Target, a NIPSNAP domain-containing protein from an Acidimicrobiia bacterium: MQYIMRYALKDGVASDFRDWVQKNGQEMGDHAADGWSYLGTYFTVMGFGTFEVETRWEVENYSTFEAGFGDDTFQRLFGEWNDFINPNLPGETYLMKSAGDVAIME

Starting minibinder, 89 residues: MSELRVYDDGSESEEERREKRKLVSVHRFFERGPEKLTEEIFERFIEEHGLSARALVFQLYLFMRLEMPRERFKEILRRLLRVVKRREQ

Backbone model:
Amino acid sequence: MQYIMRYALKDGVASDFRDWVQKNGQEMGDHAADGWSYLGTYFTVMGFGTFEVETRWEVENYSTFEAGFGDDTFQRLFGEWNDFINPNLPGETYLMKSAGDVAIME
Amino acid sequence: MSELRVYDDGSESEEERREKRKLVSVHRFFERGPEKLTEEIFERFIEEHGLSARALVFQLYLFMRLEMPRERFKEILRRLLRVVKRREQ
């Protein structure tokens, strides 16, 4: 199932953030907790929503949220990622299953 | 902060439903806001739910960092980190 983060950047940092993602995104993902896999970071090029960026993770199950993210490389890179995020515009998060993995209840 | 929406999935096992409820409980606990999230309330929540204090810090970052204003997040984080330090003595 996927954990999805949608957020806005600080003013004027989009190019720097794109470069940061290209350099560091996969490394941050490789040092994430067990059961977490980085899928990528995507920029909005057209849409009606207000979010500029979306980051997606594959997560194995609900219990993977109890893992500690104690890796020093992850903590450093996650801190750098956090510094790009607009502090005044809330983001959104979702935990989603594919259509093939869910039984819809009425 | 947006209201947490939770949907039922009929394919989930009893164990999966239990872990999902635990995760939902953490998110709803943080919805209380800084004036209600005292260090004493954090201690009680950790003990009653059998949660790792470090896991609670991580879930605060994942669910709440993007969902609330930065200053509100920092205040909650500071209180939780003080609780973590005391429990690790």

The site spanned the target's aromatic Tyr3, Trp36, Phe65, Phe69 and Phe78 and a hydrophobic patch around Met5, Tyr7 and Ile85, all met by the binder's third helix. The binder's first helix lay along target Tyr62 to Glu66, and its preceding loop ran beside target Lys97 to Met105. Nothing here was made or assayed; all structures and binding outcomes are predictions. Each candidate was compared with the baseline, the best design up to that point.

The first candidate was Lys20→Asp + Leu66→Tyr. Lys20 had rested against target Tyr62, while Leu66 sat among target Met5, Tyr7, Ile85, Gly91 and Thr93. The predicted effect on binding was a severe impairment. No reliable placement emerged. Tyrosine may have been too bulky for the patch, though the charge reversal could also have been responsible.

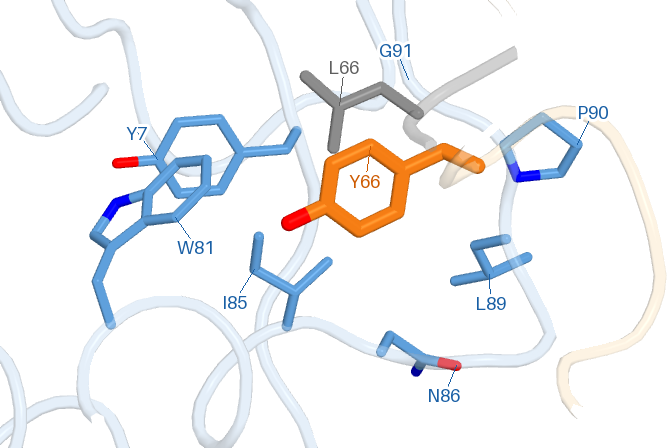
Leu66→Tyr superimposed on the baseline pose near target Tyr7, Trp81 and Ile85, with the old side chain gray, the new one orange and target residues blue. Only one of the repeated predictions is pictured each time, with dashes for its possible hydrogen bonds; some don't hold up in repeat predictions, and the text doesn't count them.

Tyr61→Leu + Leu66→Arg changed the same leucine and a tyrosine that touched target Phe78. The computed call was worse. Leu61 made no lasting contact, and Arg66 traded the hydrophobic packing and a backbone hydrogen bond to target Gly91 for a bond to Thr93, probably a poor exchange on a nonpolar surface.

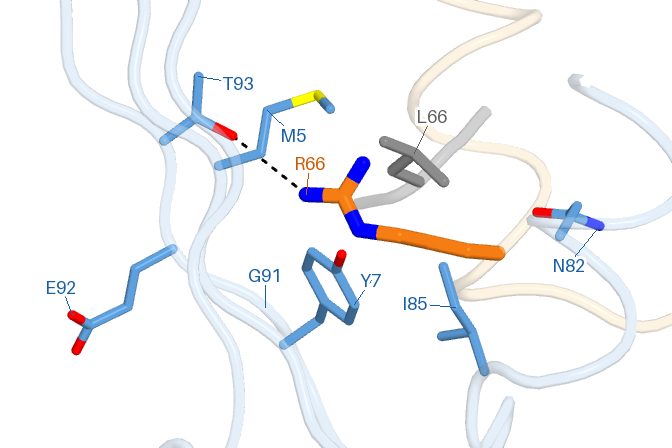
Leu66→Arg, with the old binder superimposed on the new pose, near target Met5, Tyr7 and Thr93.

Val57→Leu enlarged a residue with no persistent target contact. Were the binder to take it on, the predicted result would be essentially unchanged binding. Leucine did not engage the target either, and the baseline stood.

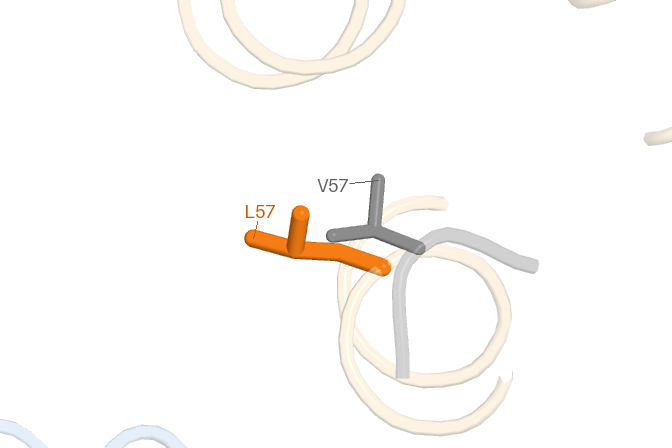
Val57→Leu, with no target residue near enough to draw.

In Glu16→Met + Phe58→Val, the glutamate had only grazed target Tyr62, whereas the phenylalanine lay against target Phe69. The complex was predicted to form far less readily. The binder could not be placed with confidence. Losing the aromatic pairing seemed the likelier cause, although neither substitution was tried alone.

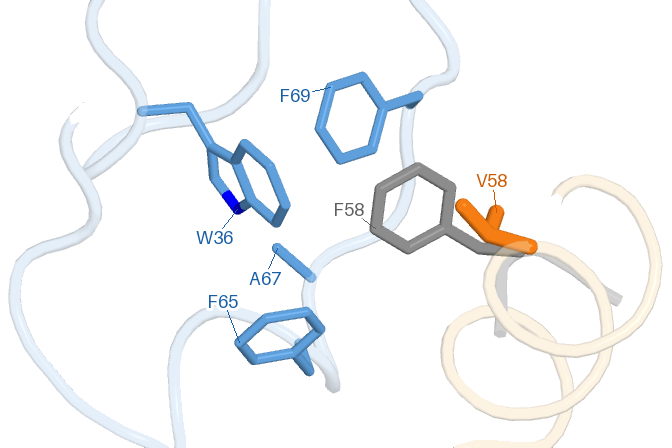
Phe58→Val superimposed on the baseline pose near target Trp36, Phe65 and Phe69.

Asp8→Ala + Leu66→Ile altered a loop contact with target Met105 and the leucine in the hydrophobic patch. The prediction was a severe impairment. No dependable pose was available to explain it. Isoleucine branches closer to the backbone than leucine and may have fitted less well.

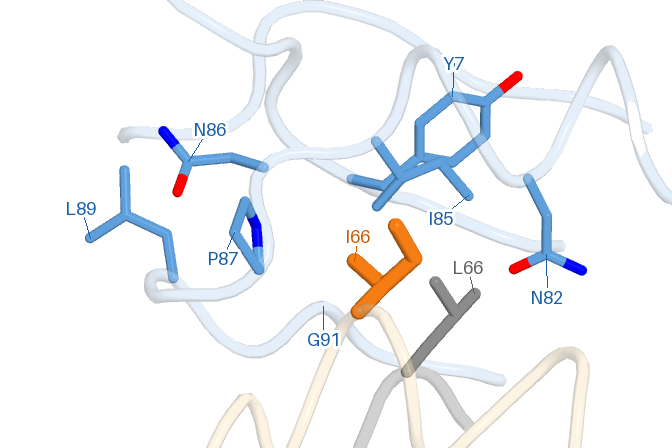
Leu66→Ile superimposed on the baseline pose near target Tyr7, Ile85 and Gly91.

Leu62→Met + Leu66→Met paired that position with Leu62, which touched target Tyr3, Trp36 and Phe65 and hydrogen-bonded to Tyr3 through its backbone. The computed call was no real difference. Met62 exchanged target Phe65 for Met5 and Phe78, Met66 exchanged target Met5 for Trp81, and both backbone bonds survived. Flexible, nonpolar methionine apparently adapted to both places, but the pair was not retained.

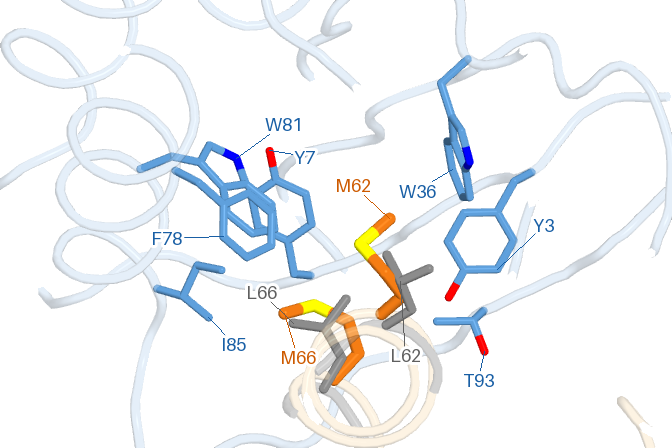
Leu62→Met + Leu66→Met among target Tyr3, Tyr7, Trp36, Phe78 and Ile85.

Ser11→Leu + Leu62→Phe changed Leu62 and a serine hydrogen-bonded to the backbone of target Asp101. With these substitutions, the predicted result was a loss of binding strength. Phe62 reached target Met5, Phe69 and Phe78, and Leu11 touched target Ala103, but binder Asp9 and Gly10 lost their hydrogen bonds to Ala103. The disturbed loop, or crowding by the ring, may have outweighed the added contacts.

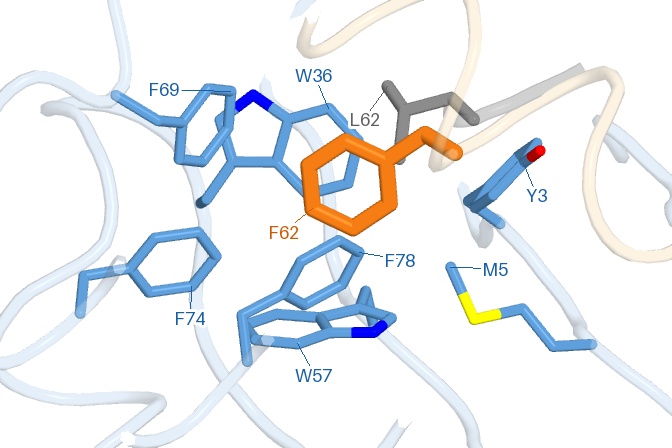
Leu62→Phe among target Tyr3, Trp36, Phe69 and Phe78.

Ala55→Gly removed a methyl group that lay against target Glu66. The complex was predicted to form more readily, and this became the baseline. Gly55 only skimmed the target, but binder Val57 and Tyr61 now reached target Phe69, while binder Gln59 lost its hydrogen bond to the target's Phe65 backbone. Removing the methyl probably let the helix settle against the aromatic surface.

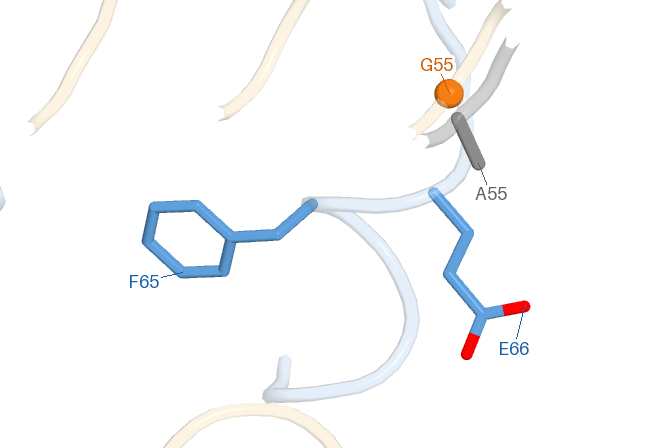
Ala55→Gly beside target Phe65 and Glu66.

Next came Glu12→Asp + Tyr61→Met. Glu12 had hydrogen-bonded to target Tyr62 and formed a salt bridge with target Lys97; Tyr61 touched target Phe69 and Phe78. The prediction was an impairment. Both replacements kept their partners, yet the loop lost its hydrogen bonds to target Ala103. The shorter aspartate may have pulled it out of position.

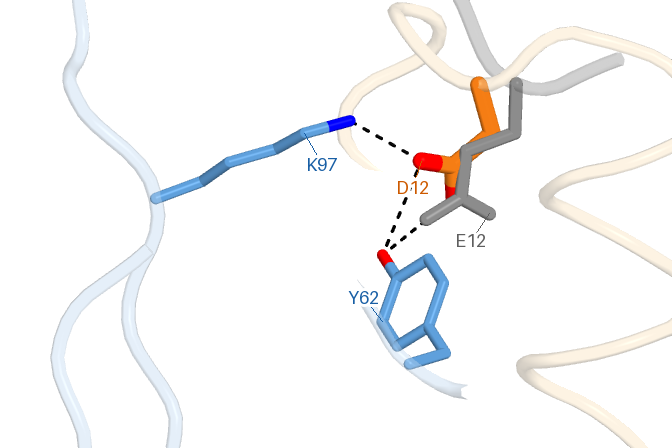
Glu12→Asp beside target Tyr62 and Lys97.

Lys22→Glu + Leu66→Ile combined the patch position with a lysine salt-bridged to target Glu66. The computed call was worse. Ile66 remained in the patch, but Glu22 scarcely reached Glu66, and binder Val57 and Tyr61 left target Phe69. Replacing an ion pair with like charges was a plausible cause, though isoleucine may have contributed.

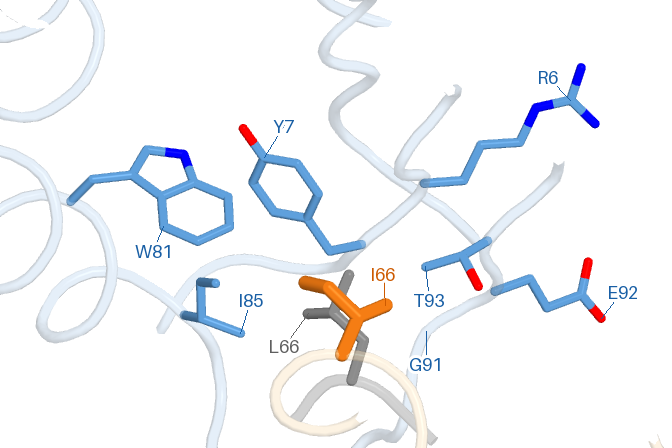
Leu66→Ile among target Tyr7, Trp81, Ile85 and Thr93.

In Gly10→Pro + Gln59→Met, the glycine had shared a backbone hydrogen bond with target Ala103, and the glutamine lay against target Phe65. Were the binder to adopt both, the predicted result would be improved binding, so the pair entered the baseline. Pro10 gave up that bond but nestled against target Ala103 and Met105; Met59 touched target Phe65 and Glu66. A stiffer loop, a less polar neighbor for Phe65, or both could account for the gain.

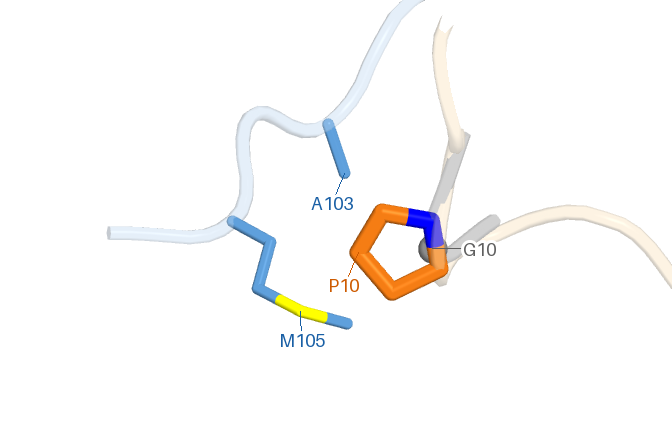
Gly10→Pro beside target Ala103 and Met105.

Leu62→Ala + Glu67→Asn shortened the leucine facing target Tyr3, Trp36 and Phe65, and a glutamate that touched target Glu92 and hydrogen-bonded to Thr93. The complex was predicted to form more readily, and both were carried forward. Ala62 kept its backbone bond to Tyr3 and its contact with Phe65, while Asn67 still bonded to Thr93. Bulk at position 62 appeared dispensable, and removing a negative charge beside Glu92 may have helped.

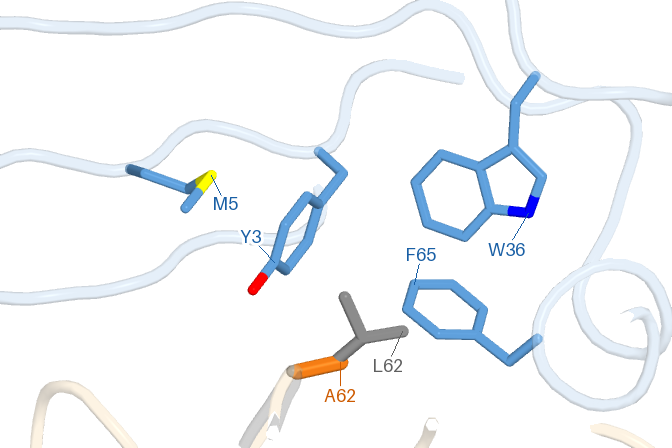
Leu62→Ala near target Tyr3, Met5, Trp36 and Phe65.

Glu19→Ala + Asn67→Ser replaced a glutamate resting on target Ser63 and the asparagine bonded to target Thr93. The prediction was an improvement, and the pair joined the baseline. Neither new side chain did more than brush the target. Instead, binder Tyr7 gained contacts with target Val102 and Ile104 and a hydrogen bond to the Ala103 backbone. The smaller residues may have permitted this adjustment indirectly.

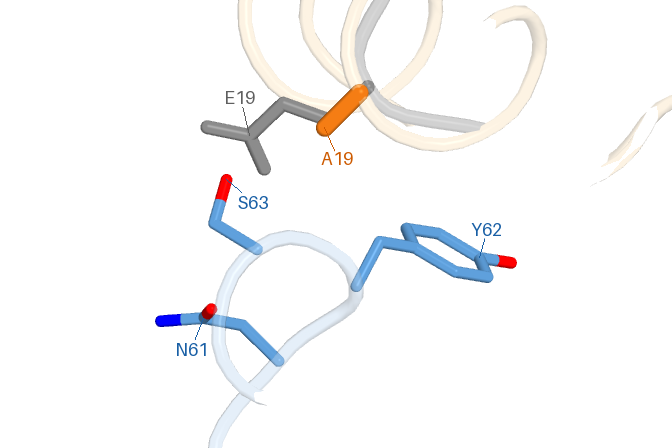
Glu19→Ala near target Asn61, Tyr62 and Ser63.

Tyr61→Arg + Arg70→Phe changed the tyrosine against target Phe69 and Phe78 and an arginine against target Pro87. The computed call was far worse. Phe70 still touched Pro87, but Arg61 kept only Phe78, and binder Val57 also left Phe69. A charged chain probably suited this aromatic surface less well than a ring.

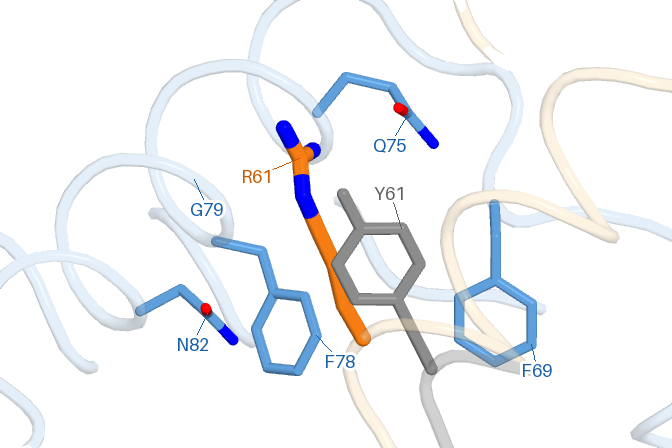
Tyr61→Arg near target Phe69, Phe78 and Asn82.

Lys20→Trp + Leu51→Arg involved the lysine on target Tyr62 and a leucine at the fringe of target Glu66. The predicted result was a large loss of binding strength. Trp20 still met Tyr62 and Arg51 found no steady partner, but the binder shifted, and its Tyr7 lost contacts with target Val102 to Ile104. The bulky indole may have forced the move.

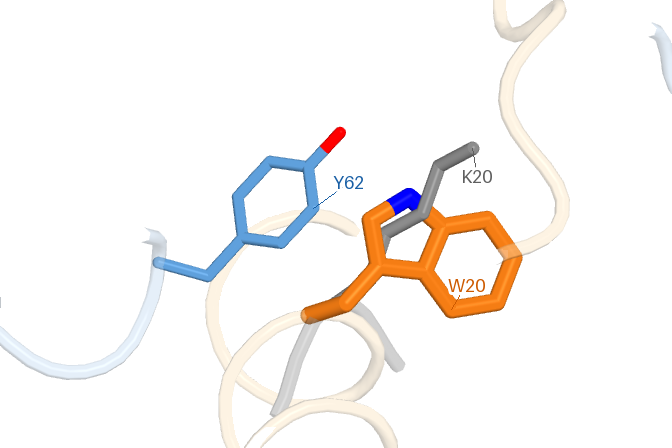
Lys20→Trp beside target Tyr62.

Lys20→Arg + Leu23→Asn changed the same lysine and a leucine lying against target Tyr62 and Phe65. The complex was predicted to form far less readily. Arg20 retained Tyr62, while Asn23 exchanged its packing for a hydrogen bond to the Tyr62 backbone, and binder Tyr7 lost its bonds to target Ala103 and Met105. A polar amide probably covered the rings poorly, though arginine could not be excluded as a cause.

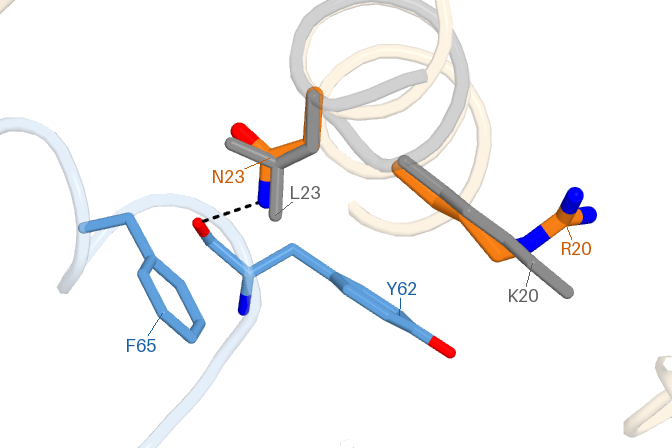
Lys20→Arg + Leu23→Asn beside target Tyr62 and Phe65.

Lys22→Gly, alone, removed the side chain that lay along target Glu66 and salt-bridged to it. The prediction was a severe impairment. Gly22 held no contact, and a new salt bridge from binder Arg70 to target Asp83 did not compensate. As with the earlier glutamate, the missing ion pair was a likely cause; glycine may also have loosened the helix.

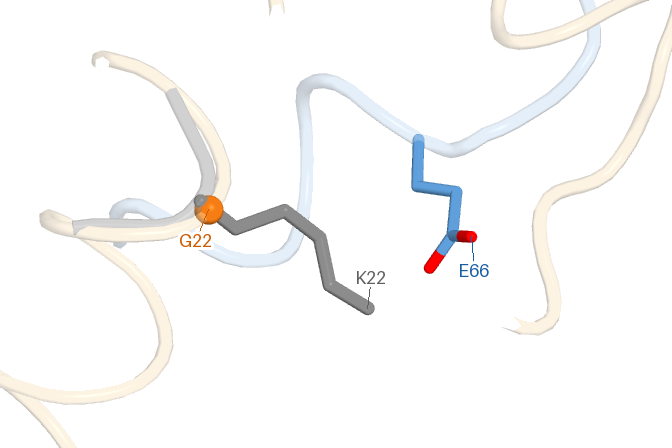
Lys22→Gly opposite target Glu66.

Phe63→Arg replaced a ring in contact with target Phe65. The computed call was far worse. Arg63 did not engage the target, and binder Phe58 lost Phe65 too, suggesting that Phe63 had helped organize the surrounding hydrophobic cluster.

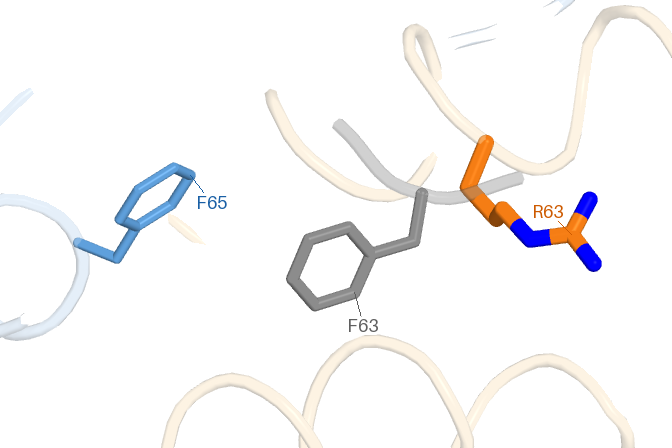
Phe63→Arg near target Phe65.

Arg70→Leu changed the residue resting on target Pro87. Were the binder to take it on, predicted binding would stay about the same. Leu70 kept that contact and added a backbone hydrogen bond to Pro87. The charge seemed unnecessary here, but the baseline remained in place.

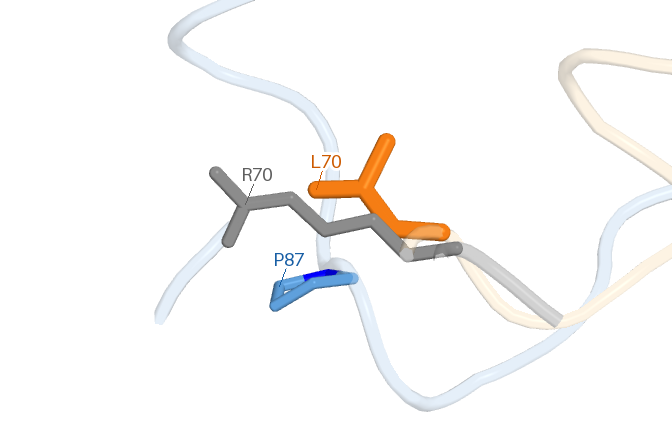
Arg70→Leu beside target Pro87.

The best design carried Gly10→Pro + Glu19→Ala + Ala55→Gly + Gln59→Met + Leu62→Ala + Glu67→Ser. It was predicted to bind far better than the start, with a confidently modelled interface.

Final sequence: MSELRVYDDPSESEEERRAKRKLVSVHRFFERGPEKLTEEIFERFIEEHGLSARGLVFMLYAFMRLSMPRERFKEILRRLLRVVKRREQ

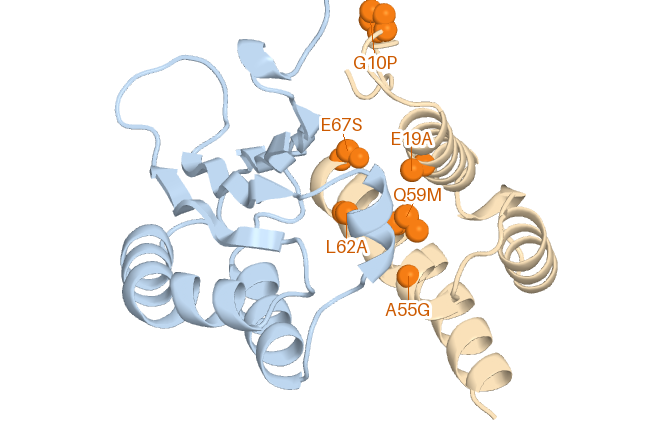
The final complex, with the target pale blue, the binder pale orange and side chains that differ from the start as orange spheres.

The predictions favored a nonpolar binder face against the target's aromatic residues: rings at binder positions 58, 61 and 63, leucine at 23 and methionine at 59. The neighboring patch suited leucine at 66, or methionine in the one pairing tried. Binder Lys22 complemented target Glu66, and Lys20 lay on target Tyr62. In the loop, Asp9 and Glu12 paired with target Lys97, while Tyr7 and Pro10 held the target's tail. Small residues were favored at 55 and, in combination, at 19, 62 and 67; positions 57 and 70 tolerated leucine.

The clearest things to avoid, each isolated by a single substitution, were removing the side chain at 22 and placing arginine at 63. Paired substitutions argued less firmly against replacing Lys20, Leu23, Phe58 or Tyr61, against tyrosine, arginine or isoleucine at 66, and against loosening the loop's hydrogen bonds to target Ala103.